The target was the glycine cleavage system H protein from Paenibacillus, with this sequence: MDIPQELLYTPNHEWVRVDGSRATIGLTDYAQMEIGMIVFAELPEEGEELQAGDFLGIMESVTAETDVFMPLSGTIVSTNRELVKNSHYINRFPYGSGWLIQIEMNKPEELEALWSAEKYAEVFEERL

The starting binder was a nanobody (VHH), with this sequence: EVQLVESGGGLVQPGGSLTLSCAASGFTVSDATTAWYRQAPGKKRELVAGVSKSGKIHYMDSVKGRFTISRDNAKNSVYLQMNSLRAEDTAVYYCAAIFIHEPWPTYWGQGTLVTVSS

Predicted structure:
């Protein structure tokens, strides 16, 4: 499974790319494999203020719903509008065009709790 | 040790009410997102309602206006008040604690059965 080294990760299979005061959030390659083909993604509105642990959205596959929770506190500055017509980008390009949201971080110290690619791979290699 | 113990399930007629309780131990309920899930036979488990660490509440559409989630920090417990119950609400209801920054992501209770039948 692909686990880019420059990203941060959560135990709930989210990735985080940090760009200054902003963070881009998506689901890992592991997550999309476990969910299956995604046919609909429900995401928060731009301008929403959310805290770590708040409900982020739902990934709907043919057979299941998967709930996603905020890994970091922040204000939604962008939601990936391509997923309205191209929800399968989450499956095909999880680290690229399959991104979910971009936030302005409200509590950047929360980044210290996230996992490196090495830690994420170490914890989940048994499941491969 | 993190534990979640559900109670309050049972048999109820359509239009009736039940209150589910989830007693938490081994953690403080305000330190996690807590949620009620349900699973009917042959169906996927689905999120019913959740309350985050910050107290933000979420409901699935089909229960909005009928169900109320609440958290009592003094009793270290989470509740689901279910009103105007329907046959399609029949399921095993699970309490869950979600730890987004911890190596142990989700803990589940054993579940409590709710049957809505005339």

The site centred on a target loop running from Gln51 to Phe55 and on the nearby strand residues Asp67 and Phe69. The binder's CDR1 and CDR2 loops met this patch, supported by framework residues, while CDR3 extended toward target Pro11, Pro71 and Ala113. Residues are numbered sequentially along each chain, not by an antibody scheme.

All structures and outcomes described here were computed, and none was measured. Each candidate was made from the best design so far and compared with it, and its changes were carried forward only where stated.

## Candidate 1: Thr33Val

Binder Thr33, in CDR1, hydrogen-bonded to the backbone of target Gly53 and lay against Phe69. Thr33Val ranked lower, and its binding mode was uncertain. Valine has threonine's shape without the hydroxyl, so the missing hydrogen bond was the likely cost.

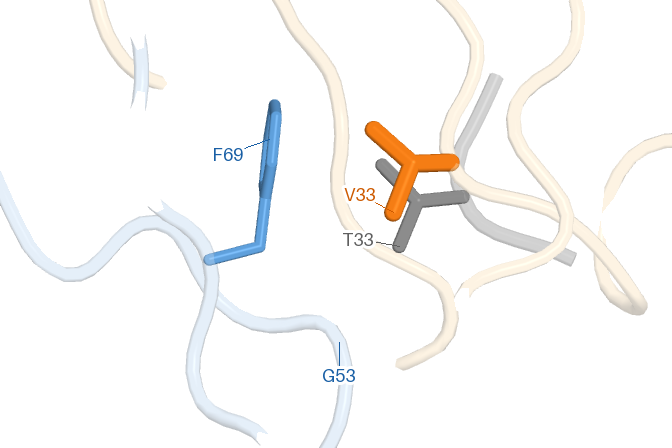
Thr33Val beside target Gly53 and Phe69, with the old side chain gray, the new one orange and target residues blue. The close-ups each come from a single predicted structure, whose polar contacts are dashed; the description keeps to bonds found in a majority of the models.

## Candidate 2: Thr33Tyr

Thr33Tyr put a hydroxyl-bearing ring in place of the same threonine, next to target Gly53 and Phe69. The change was predicted to be deleterious. No reliable complex emerged, but tyrosine probably held its hydroxyl too far out to reproduce the backbone bond.

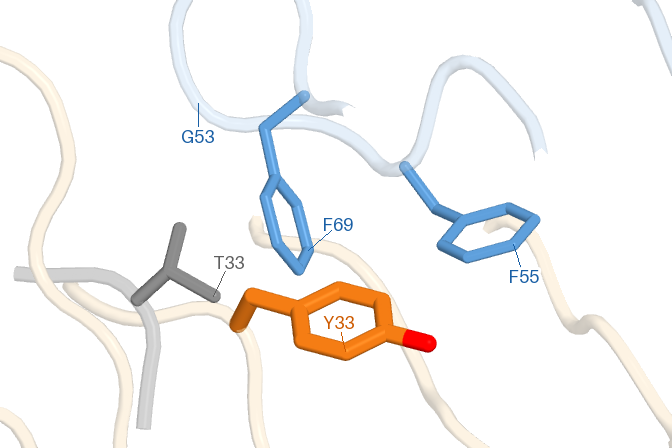
Thr33Tyr with target Gly53, Phe55 and Phe69.

## Candidate 3: Ile100Thr

In CDR3, binder Ile100 rested against target Ala52, Gly53 and Pro71. Ile100Thr underperformed in silico and could not be placed with confidence. A smaller, more polar side chain may have covered this largely nonpolar surface less well.

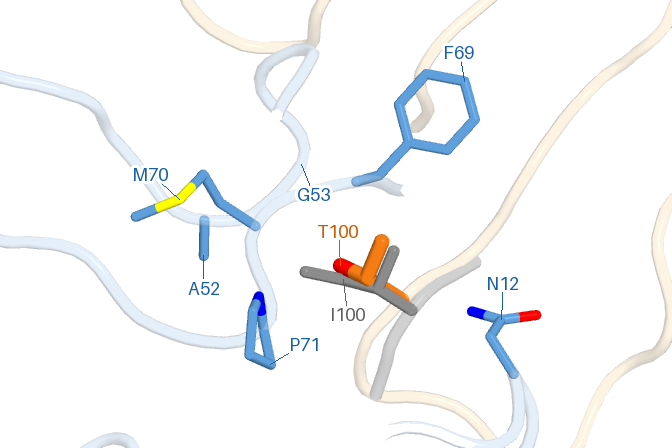
Ile100Thr among target residues including Ala52, Gly53 and Pro71.

## Candidate 4: Glu102Leu

Glu102Leu removed a CDR3 charge that only grazed target Pro11 and Trp115. It was predicted to be neutral. The leucine's contacts remained uncertain, but the result suggested that the glutamate contributed little.

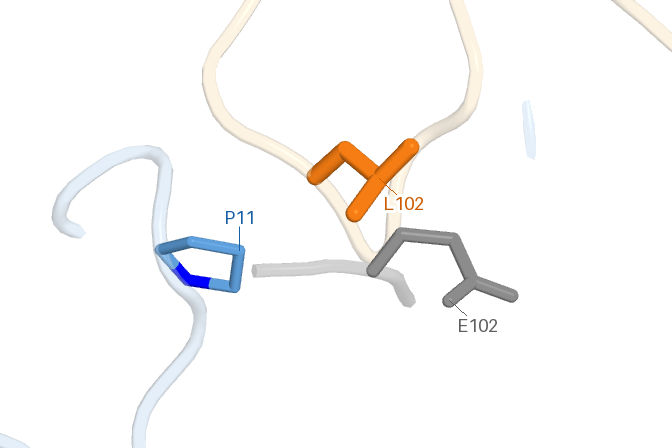
Glu102Leu near target Pro11.

## Candidate 5: Ser52Tyr

Binder Ser52, in CDR2, sat against target Asp54 and hydrogen-bonded to it. With Ser52Tyr, the design ranked lower and had no dependable bound geometry. The ring was plausibly too large for a position so close to the target loop.

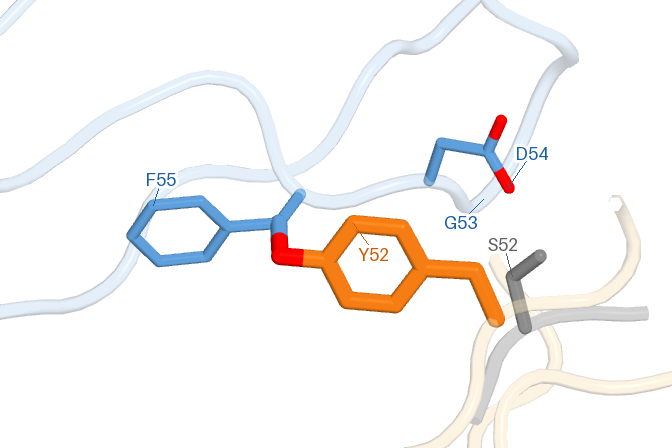
Ser52Tyr with target Gly53, Asp54 and Phe55.

## Candidate 6: His101Phe

His101Phe altered a CDR3 residue that hydrogen-bonded to the backbone of target Pro71 and touched Glu110 and Ala113. The candidate underperformed in silico, with its interface unresolved. Phenylalanine retains a flat ring but lacks histidine's hydrogen-bonding nitrogens, which may explain the loss.

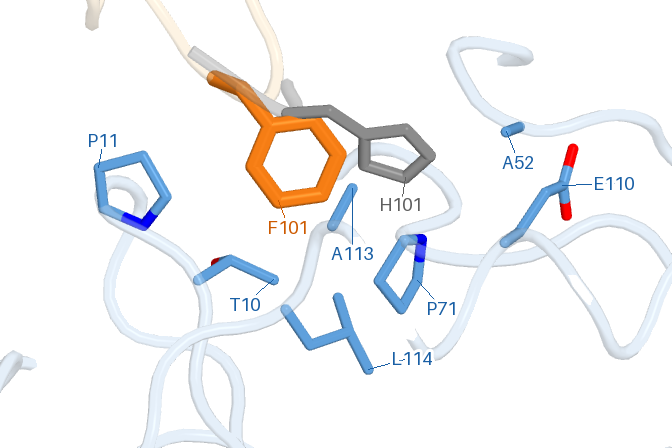
His101Phe amid target residues including Pro71, Glu110 and Ala113.

## Candidate 7: Lys56Tyr

Binder Lys56, in CDR2, formed a salt bridge with target Glu48 and contacted Leu50 and Asp54. Lys56Tyr ranked higher and was carried forward. The tyrosine still lay against Leu50 and Asp54, although the salt bridge was gone. An uncharged side chain may have suited this partly nonpolar patch better, since exposed ion pairs often contribute little.

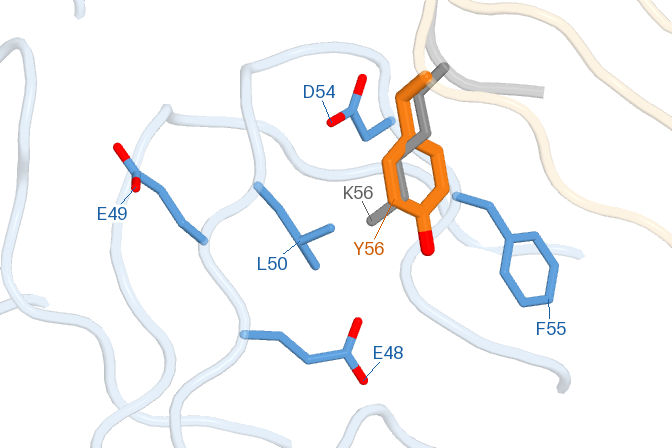
Lys56Tyr with target residues including Glu48, Leu50 and Asp54.

## Candidate 8: Ser52Tyr and Pro103Phe

Ser52Tyr again replaced the serine bonded to target Asp54, while Pro103Phe replaced a CDR3 proline resting on target Trp115. The pair ranked far lower and yielded no trustworthy complex. Ser52Tyr had already been unfavorable alone, but the share due to Pro103Phe could not be separated.

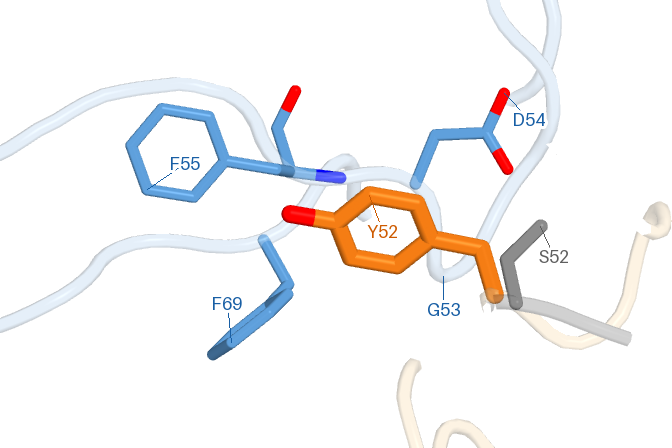
Ser52Tyr, laid onto the earlier design's pose, with target Gly53, Asp54, Phe55 and Phe69.

## Candidate 9: Tyr56Asp

Tyr56Asp substituted a short acid for the binder ring lying on target Leu50 and Asp54. It was predicted to be strongly deleterious. Although the new contacts were uncertain, repulsion from target Glu48 and Asp54 was a likely cause.

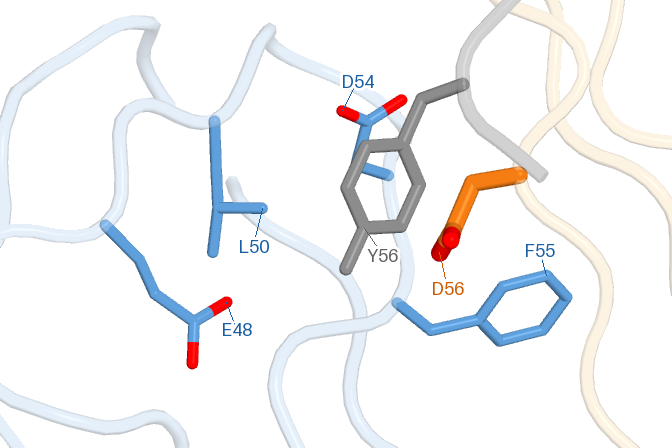
Tyr56Asp with target Glu48, Leu50, Asp54 and Phe55.

## Candidate 10: Glu102Arg

Glu102Arg reversed the charge of a binder residue that now brushed only target Pro11. This candidate ranked lower. Arginine made the same marginal contact, so the contacts did not explain the result.

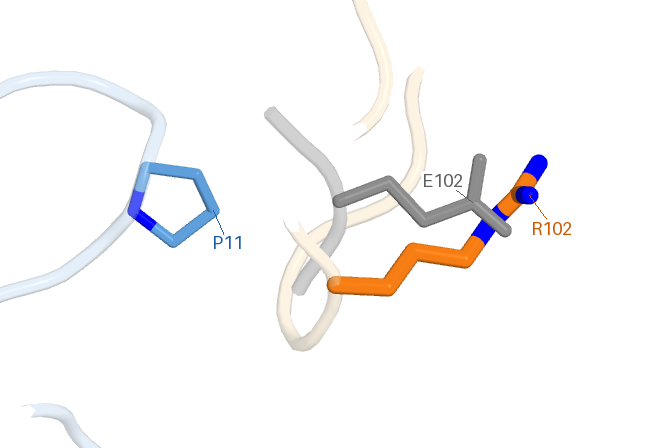
Glu102Arg beside target Pro11.

## Candidate 11: Thr33Gln

Thr33Gln placed a longer polar side chain where threonine met target Gly53 and Phe69. It underperformed markedly in silico, without a well-defined binding mode. Together with the valine and tyrosine results, this suggested that the position needed both a hydrogen-bonding group and a short reach.

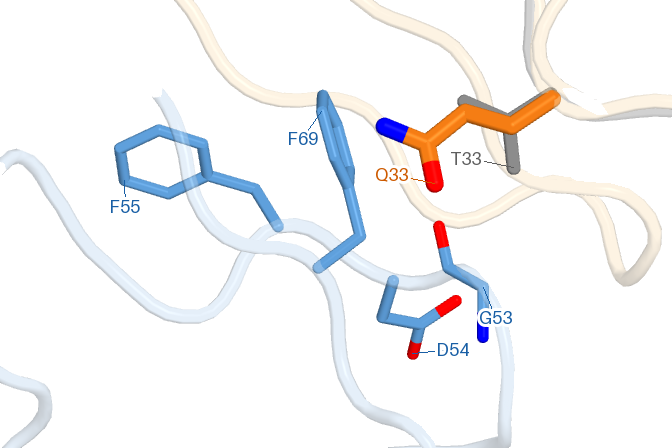
Thr33Gln, superimposed on the earlier design's pose, with target Gly53, Asp54, Phe55 and Phe69.

## Candidate 12: Pro103Ser

Pro103Ser exchanged the CDR3 proline on target Trp115 for a small polar residue. The change was predicted to be beneficial and was kept.

Serine scarcely reached Trp115, but the backbone of binder Phe99 gained a hydrogen bond to target Asn12, and binder His101 gained contact with target Glu110. Binder Ile100 and Pro105 lost contact with target Ala52 and Asn12, respectively. Removing proline's backbone constraint may have let the loop settle more favorably.

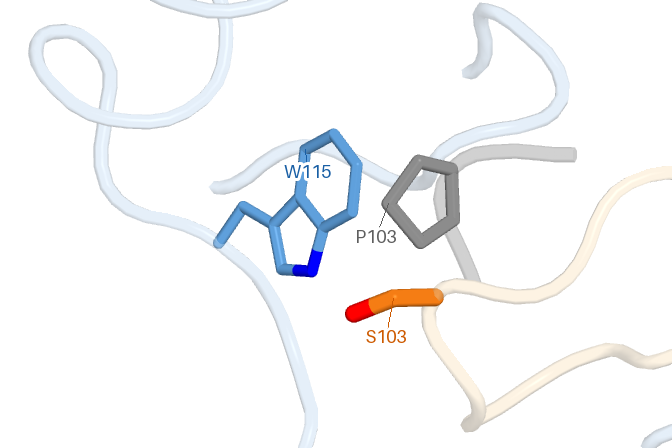
Pro103Ser near target Trp115, with the old binder laid onto the new pose.

## Candidate 13: Phe99His and Glu102Met

Phe99His changed the CDR3 residue whose backbone bonded to target Asn12, and Glu102Met changed the one skimming target Pro11. Together they ranked far lower. With no reliable model of the interface, neither the cause nor the responsible change could be identified.

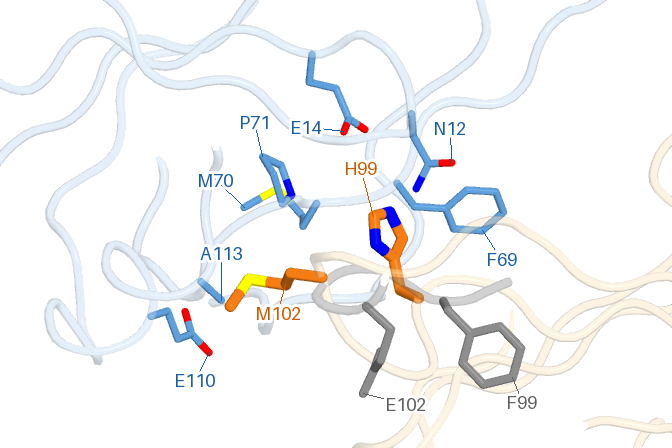
Phe99His and Glu102Met with target residues including Asn12, Phe69 and Pro71.

## Candidate 14: Lys53Pro and Trp104Gln

Lys53Pro in CDR2 and Trp104Gln in CDR3 replaced residues that made no consistent contact with the target. The candidate greatly outperformed the best design so far in silico, and both changes were retained.

The proline lightly touched target Ala52 and Gly53, the glutamine had no steady partner, and binder Ser52 gained contact with target Gly53. Proline may have stiffened CDR2 in a suitable shape, but these small shifts hardly explained so large a gain, and neither change was tested alone.

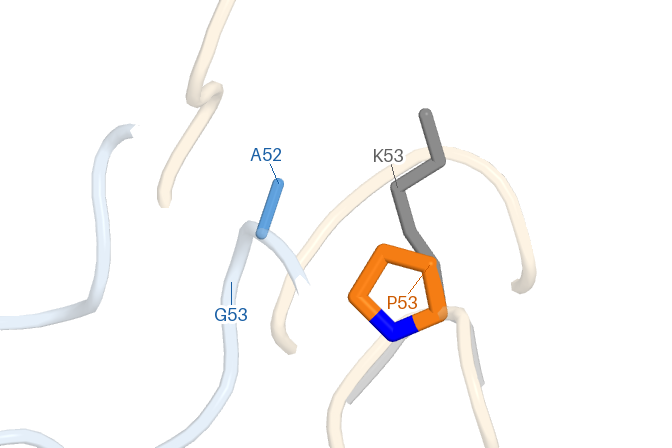
Lys53Pro beside target Ala52 and Gly53.

## Candidate 15: Ile100Tyr

Binder Ile100 now lay against target Gly53 and Pro71. Ile100Tyr was predicted to be strongly deleterious. Tyrosine contacted target Ala52 and Gly53 but not Pro71. Since threonine had also fared worse, the position appeared to prefer a medium-sized aliphatic side chain.

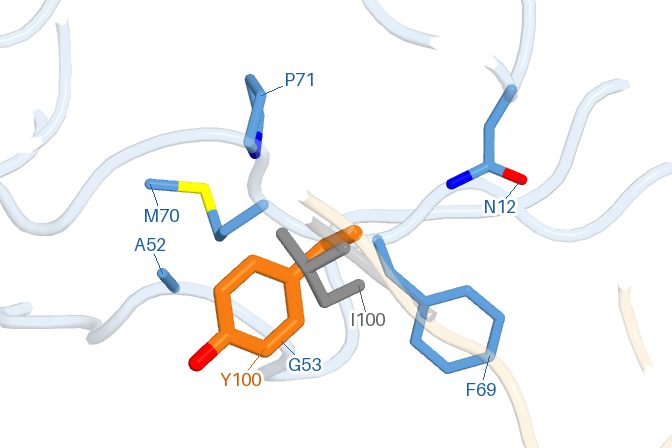
Ile100Tyr among target residues including Ala52, Gly53 and Pro71.

## Candidate 16: Tyr56Asn

Tyr56Asn put a small amide in place of the ring on target Leu50 and Asp54. It ranked about the same, and tyrosine stayed. Asparagine lost Leu50 but still touched Asp54 and added a hydrogen bond to it, perhaps an even trade. Its contrast with the similarly sized aspartate pointed to charge as the problem in candidate 9.

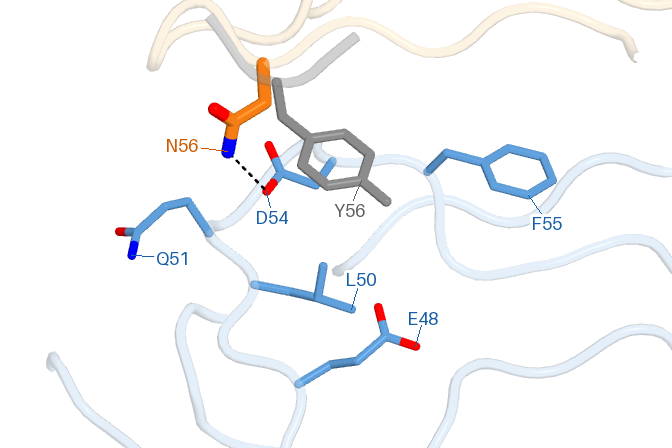
Tyr56Asn with target residues including Glu48, Leu50 and Asp54.

## Candidate 17: Ser52Asp and Glu102Val

Ser52Asp replaced the serine that touched target Gly53 and bonded to Asp54, while Glu102Val replaced the glutamate grazing target Pro11. The pair underperformed severely in silico and could not be positioned reliably. An acid facing target Asp54 was a plausible cause, although the changes were not separated.

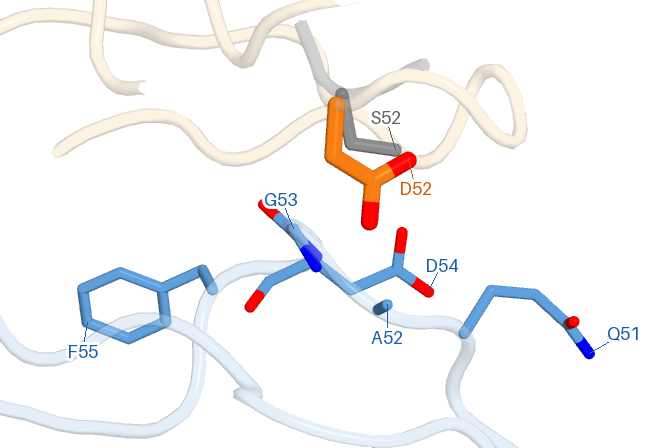
Ser52Asp, laid onto the earlier design's pose, with target Gln51 through Phe55.

## Candidate 18: Phe99Asp and Glu102Gly

Binder Phe99 bonded through its backbone to target Asn12, and binder Glu102 lightly touched target Pro11. Phe99Asp with Glu102Gly ranked higher, and both were kept.

The aspartate lost the Asn12 bond and only brushed Pro11, whereas the glycine backbone hydrogen-bonded to target Trp115. Binder Lys44 gained a salt bridge with target Glu60, and binder Ile98 and Ile100 reached target Asn12 and Thr10, respectively. Binder Ser52 lost contact with target Gly53, as did Ile100 with target Pro71. Glycine's flexibility may have helped CDR3 resettle, but neither change could be credited alone.

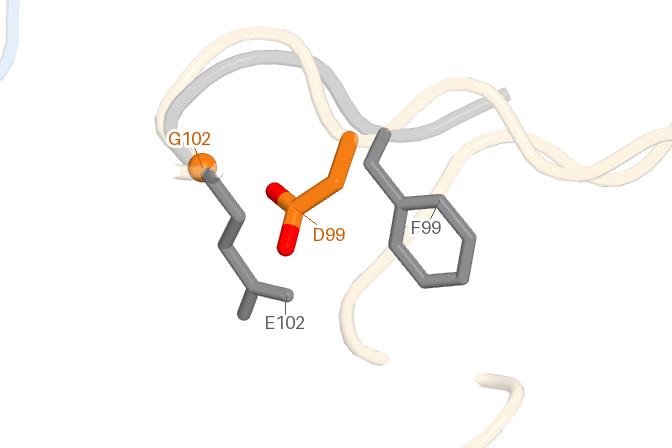
Phe99Asp and Glu102Gly, with no target residue close enough to be drawn.

## The final design and the target's preferences

Candidate 18 was the best design overall and ranked far higher than the start. It carried Lys53Pro, Lys56Tyr, Phe99Asp, Glu102Gly, Pro103Ser and Trp104Gln, and its interface was predicted with confidence.

Final sequence: EVQLVESGGGLVQPGGSLTLSCAASGFTVSDATTAWYRQAPGKKRELVAGVSPSGYIHYMDSVKGRFTISRDNAKNSVYLQMNSLRAEDTAVYYCAAIDIHGSQPTYWGQGTLVTVSS

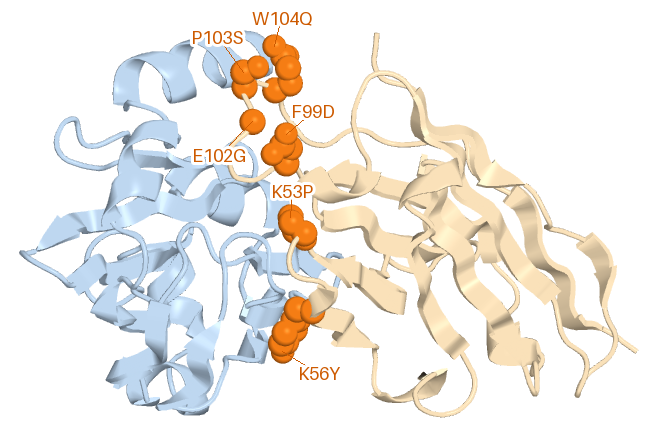
The whole final complex, with the target pale blue, the binder pale orange and side chains that differ from the start as orange spheres.

In this model, binder Ser52 and Ser54 both hydrogen-bonded to target Asp54. Binder Leu47 and His58 covered target Phe55, while binder Thr33 and Ile98 covered target Phe69. Framework Tyr37 and Lys44 made polar contacts with target Asp67 and Glu60, respectively. In CDR3, the backbones of Gly102 and Ser103 bonded to target Trp115 and Lys119, and binder Pro105 rested on target Val123 and Phe124.

The predictions favored a binder with small hydroxyl-bearing side chains at positions 33 and 52, an aliphatic isoleucine at 100, and a hydrogen-bonding histidine at 101. At position 56 they favored an uncharged residue that could either cover target Leu50 or bond to target Asp54. They also preferred serine to proline at binder position 103 and supported two pairs whose members were not isolated: Pro53 with Gln104, and Asp99 with Gly102. They disfavored bulky rings at 33, 52 and 100, loss of the hydrogen-bonding group at 33 or 101, arginine at 102, and negative charge facing the target's acidic patch from position 56 and probably 52.